This site on Rpo3, a subunit of archaeal DNA-directed RNA polymerase, mixes two kinds of chemistry. Its helices expose alanines, leucines and aromatic rings close to positively charged arginines, so a binder must contend with both nonpolar surface and groups that are costly to strip of water.

Target sequence: MEITIIHKQENIIHFLVEGVDVAFANALRRTMLTRLPAMAIDEVLVLENTSVMYDEMLAHRLGLIPLITDLDSYNLPENCDCEGKGCSLCQCTLTLEEETGDEEKIIYSRDLTSQDPKVIPTSGDIPIVKLAPNQRLIVEAYARLGKGVENAKFQPVSTVSYKYVPIVEVNKKTCNQCGDCVDVCPKNIFLIDGDTISTQNTLDCSLCEACVEVCEPGAITIDSKKDTFFFKVESTGSLSPEDIVEKSSELLKERIRLALDYANSL

Starting nanobody (VHH): EVQLVESGGGLVQPGGSLTLSCAASGFTSDPLMMAWYRQAPGKKRELVAAIVLNFYTDYMDSVKGRFTISRDNAKNSVYLQMNSLRAEDTAVYYCARMDDDDDDSDSWGQGTLVTVSS

All structures and effects on binding described here are computed, not measured. Numbering is sequential along each chain, with no antibody scheme. Each variant applies edits to the template, the best nanobody so far.

## Variant 1: D30W

D30W in CDR1 ranks far worse than the starting template. The aspartate only grazes the target's R30, yet with tryptophan the binder cannot be placed reliably. A small acid may suit the nearby arginine better than a bulky ring does.

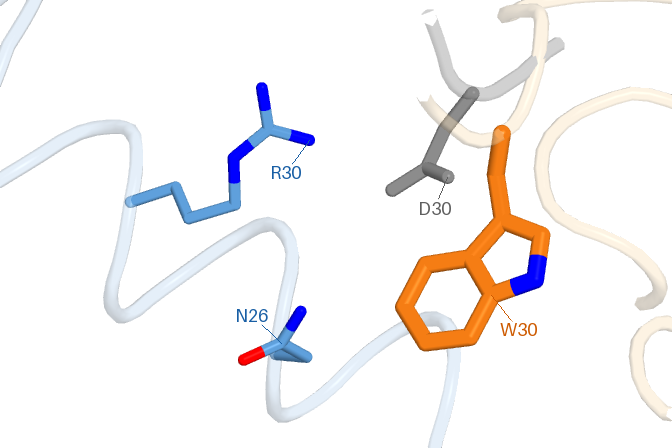
D30W laid onto the template's pose, with the old side chain gray, the new one orange and target N26 and R30 blue. Only one of the repeated predictions is pictured each time, with dashes for its possible hydrogen bonds; a bond that most other predictions lack is treated as absent in the text.

## Variant 2: L53R and F55V

Together, L53R and F55V in CDR2 are predicted to weaken binding greatly. Leucine rests against target A27, L252 and I256, and phenylalanine against V20 and F24; the variant has no dependable pose. Placing charge in that nonpolar patch is a plausible cause, though the edits are not separated.

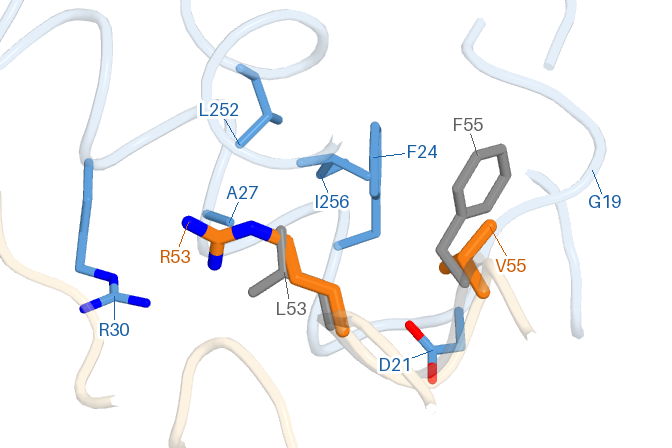
L53R and F55V near target F24, A27, L252 and I256.

## Variant 3: D58V and D102S

D58V in CDR2 with D102S in CDR3 leaves predicted affinity about level. Valine packs against target L260, which the aspartate only brushed, while serine gives up a salt bridge to target R35. The effects may cancel or both be small. Neither edit is kept.

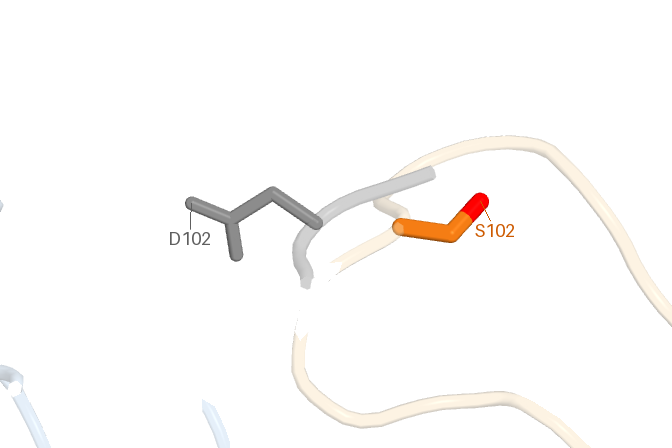
D102S, with the template laid onto the new pose and no target residue close enough to draw.

## Variant 4: D30L and Y56F

Predicted affinity decreases sharply with D30L in CDR1 and Y56F in CDR2. In the template, Y56 lies against target I256 and D30 skirts target R30, but the variant's placement is uncertain. Losing the acid, the hydroxyl or both could be responsible.

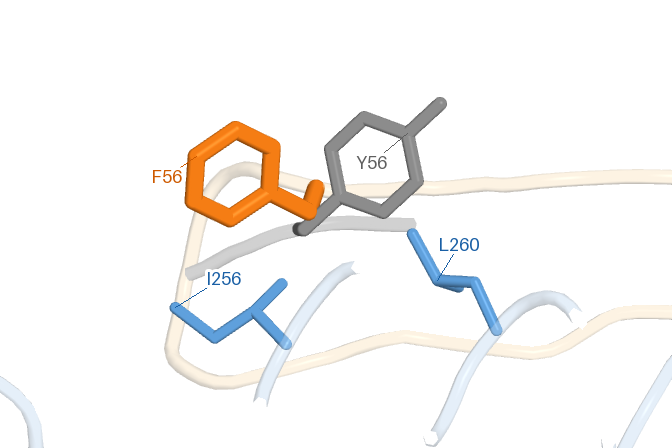
Y56F beside target I256 and L260.

## Variant 5: V52M and N54W

The CDR2 pair V52M and N54W ranks far worse. Valine sits on target I256 and L260, and asparagine lightly touches target D21. Both replacements are larger and no reliable pose emerges, which suggests crowding at one or both positions.

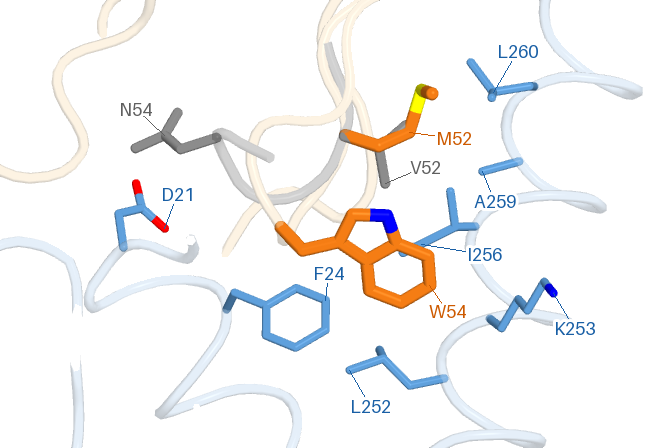
V52M and N54W laid onto the template's pose, near target D21, F24, I256 and L260.

## Variant 6: D30F

D30F is predicted to weaken binding. Light contact with target R30 again gives way to an uncertain pose. Every variant with a hydrophobic residue here has fared poorly, so the acid probably matters more than its slight contact implies.

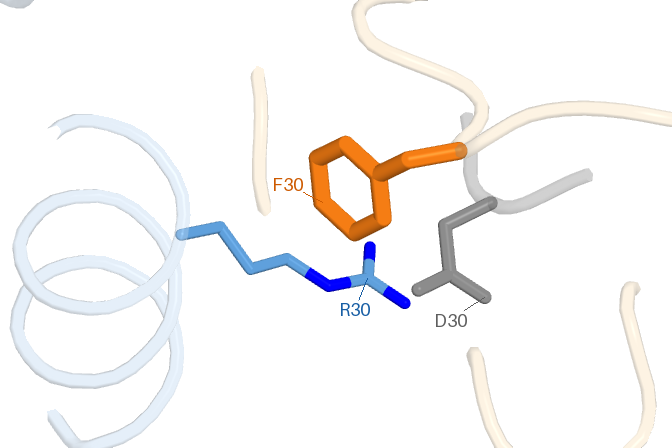
D30F beside target R30.

## Variant 7: Y56V and D100E

With Y56V in CDR2 and D100E in CDR3, predicted affinity increases, and both edits enter the template. Valine preserves the packing against target I256 with less bulk. D100 formed salt bridges to target R30, R35 and R255; the longer glutamate keeps the first and makes backbone hydrogen bonds with the others. The binder's D102 loses its bridge to R35. Neither edit can be credited alone.

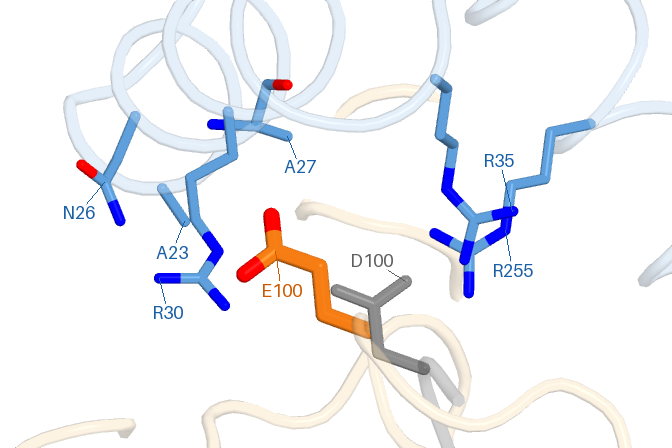
D100E among target R30, R35 and R255.

## Variant 8: D103W

D103W in CDR3 ranks about the same and is not kept. Where aspartate had no stable partner, tryptophan lies against target R255, L258 and A259, and the binder's D101 gains a salt bridge to target R35. The contacts do not explain why nothing improves.

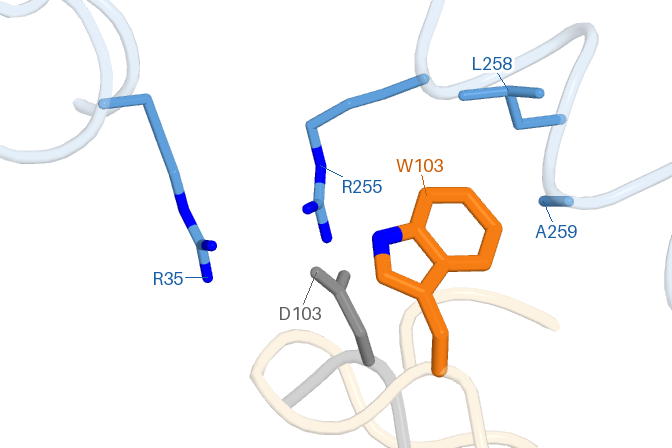
D103W with target R35, R255, L258 and A259.

## Variant 9: F55S

F55S makes little difference to predicted affinity, and the template retains phenylalanine. Serine abandons the ring's packing against target M1, V20 and F24, while the binder's D102 gains a backbone hydrogen bond to target R255. The ring appears dispensable despite its contacts.

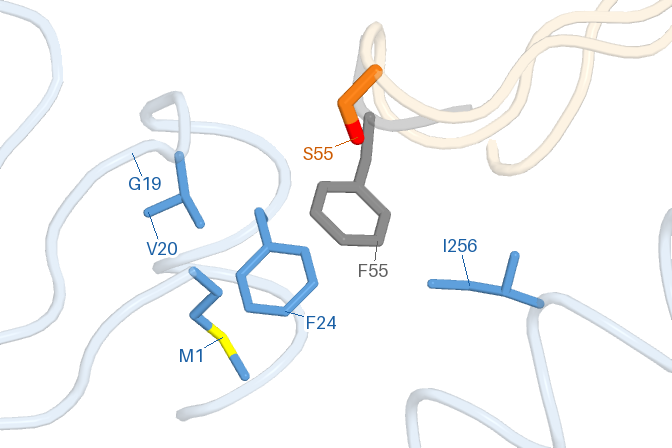
F55S near target M1, V20 and F24.

## Variant 10: D104Y

D104Y in CDR3 is predicted to strengthen binding and joins the template. Aspartate made no lasting contact, whereas tyrosine packs against target Y262. The binder's M33 also reaches Y262, and its D102 forms salt bridges to target R35 and R255. The new ring may both cover aromatic surface and steady the loop.

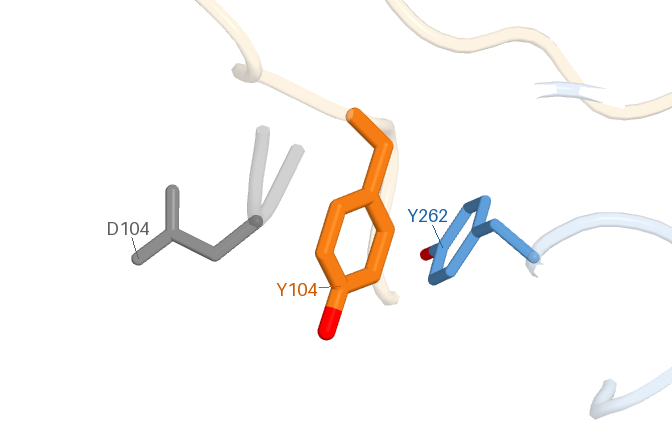
D104Y beside target Y262, with the previous template laid onto the new pose.

## Variant 11: M33L

M33L in CDR1 ranks level with the template and is not adopted here. The branched leucine keeps contact with target A263 and exchanges Y262 for A259 and L260, while the binder's D102 loses its bridge to target R255. This looks like an even trade.

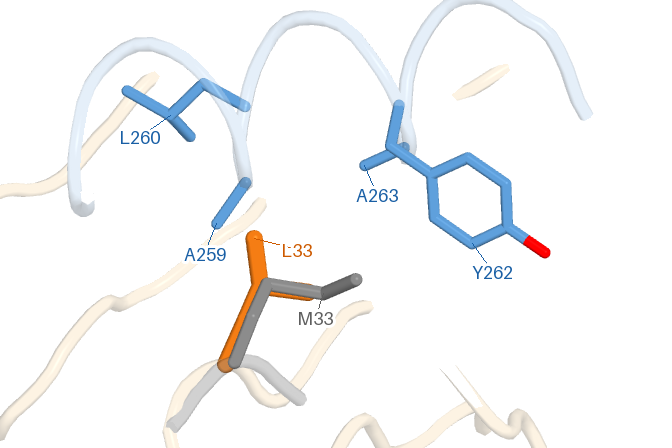
M33L with target A259, L260, Y262 and A263.

## Variant 12: L53E and F55L

L53E with F55L causes a large decrease in predicted affinity. Glutamate forms a salt bridge to target R30 but gives up leucine's packing on A23, F24, A27 and I256. L55 retains only target F24, and the binder's D101 and D102 lose salt bridges. Since F55S was tolerated, charge at position 53 is the likelier cause, as in variant 2.

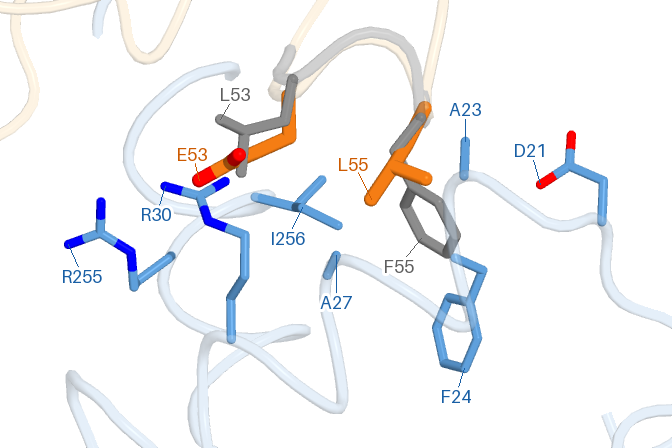
L53E and F55L near target F24, A27, R30 and I256, with the template laid onto the new pose.

## Variant 13: M33L and D106L

Combining M33L with D106L in CDR3 ranks better, and both are carried forward. L33 again meets target A259, L260 and A263, while L106 replaces an unengaged acid and covers target Y262 and L266. The binder's Y104 extends onto target L258 and A259, and its D58 hydrogen-bonds to target N264, although D101 and D102 each lose a salt bridge. Because M33L alone was neutral, the gain probably comes from the nonpolar packing of L106, perhaps helped by L33.

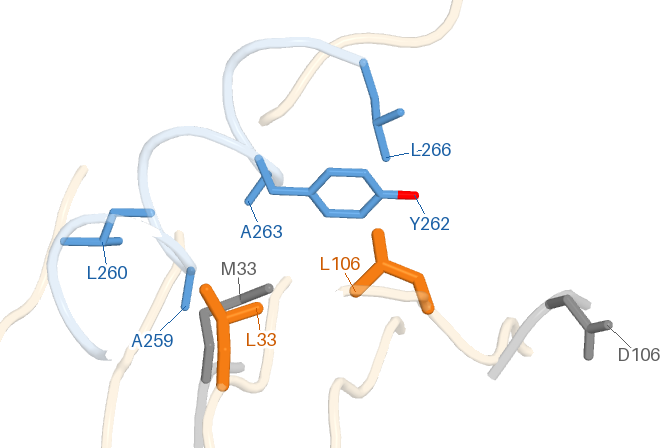
M33L and D106L along target A259, L260, Y262, A263 and L266.

## Variant 14: L33H

Predicted affinity decreases with L33H. Histidine holds target A259 but loses L260 and A263. The pose shifts, making some new contacts while drawing the binder's L53 off target A23 and F24. A polar ring seems to fit this nonpolar stretch less well than leucine or methionine.

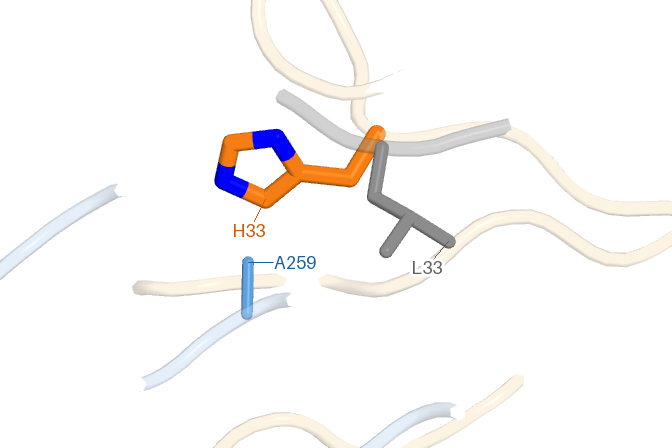
L33H beside target A259, with the template laid onto the new pose.

## Variant 15: D102Q and L106Y

The CDR3 edits D102Q and L106Y together rank worse. Glutamine drops the salt bridge to target R35. Tyrosine keeps leucine's partners and adds target A263, but the binder's Y104 comes off target L258 and A259. Either the lost charge or crowding between the rings could contribute.

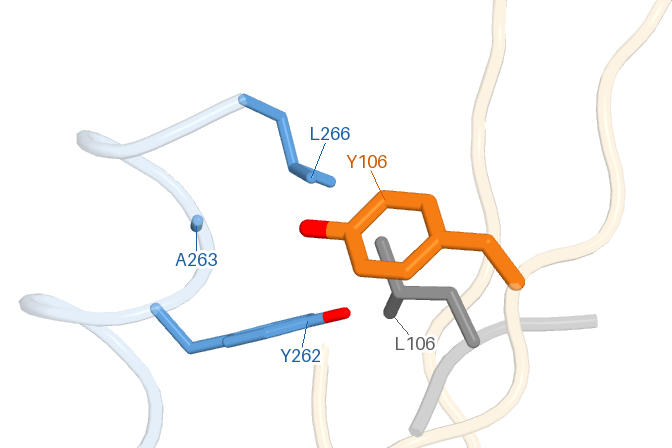
L106Y against target Y262, A263 and L266.

## Variant 16: V56F

V56F is predicted to weaken binding. Valine touches target I256 and L260, whereas the larger phenylalanine reaches only I256. A compact, branched side chain apparently fits this helix better, consistent with variant 7.

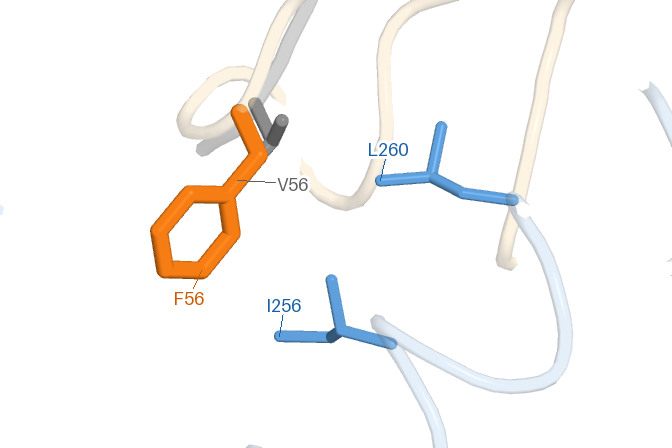
V56F next to target I256 and L260.

## Variant 17: E100D and D101Q

E100D with D101Q leaves predicted affinity essentially unchanged, so the template stands. D100 forms salt bridges to target R30 and R255, and Q101 takes over the backbone hydrogen bonds to R35 and R255. The binder's V56 loses target L260, and its Y104 a backbone hydrogen bond to target Y262. Either acid seems workable at position 100.

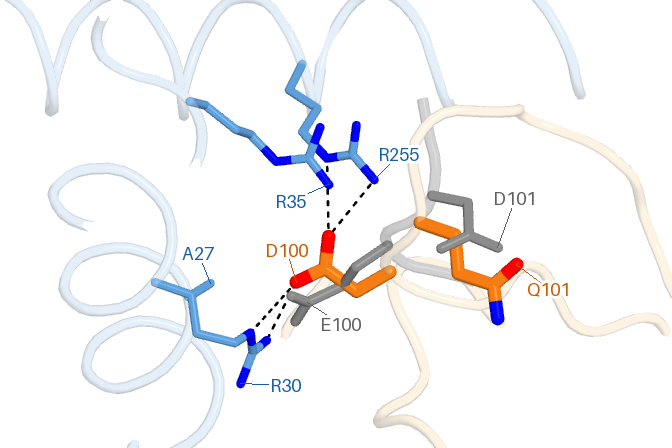
E100D and D101Q among target R30, R35 and R255.

## What the target favors

The best design overall is variant 13, which carries M33L, Y56V, D100E, D104Y and D106L and ranks far better than the start, with a confidently predicted interface.

Final sequence: EVQLVESGGGLVQPGGSLTLSCAASGFTSDPLLMAWYRQAPGKKRELVAAIVLNFVTDYMDSVKGRFTISRDNAKNSVYLQMNSLRAEDTAVYYCARMDEDDDYSLSWGQGTLVTVSS

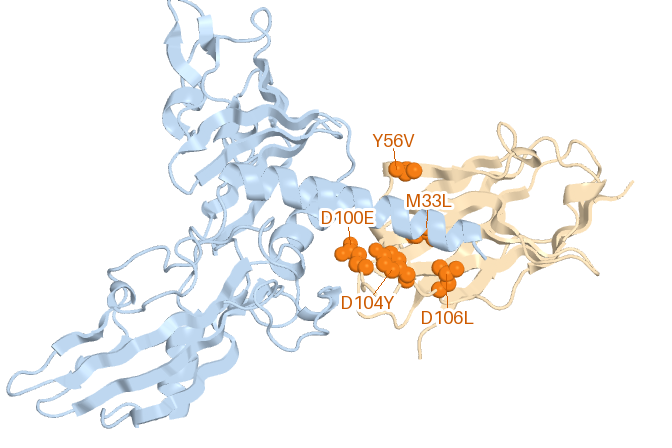
The final complex, with the target pale blue, the binder pale orange and side chains that differ from the start as orange spheres.

The predictions favor nonpolar coverage of the target from I256 to L266. On the binder, that means aliphatic residues at 33 and 106, compact valines at 52 and 56, and tyrosine at 104 against target Y262. The binder's L32, Y37, L47 and M98 also line this surface but were not varied. Position 53 favors a hydrophobic side chain between target F24, A27 and I256.

Near the target's arginines, the predictions favor keeping binder D30 and accept either acid at 100; evidence for the acid at 102 is mixed. Positions 55 and 103 tolerate the substitutions tried. The predictions disfavor hydrophobic residues at 30, histidine at 33 and phenylalanine at 56 and, from paired edits only, charge at 53 and added bulk at 52 and 54.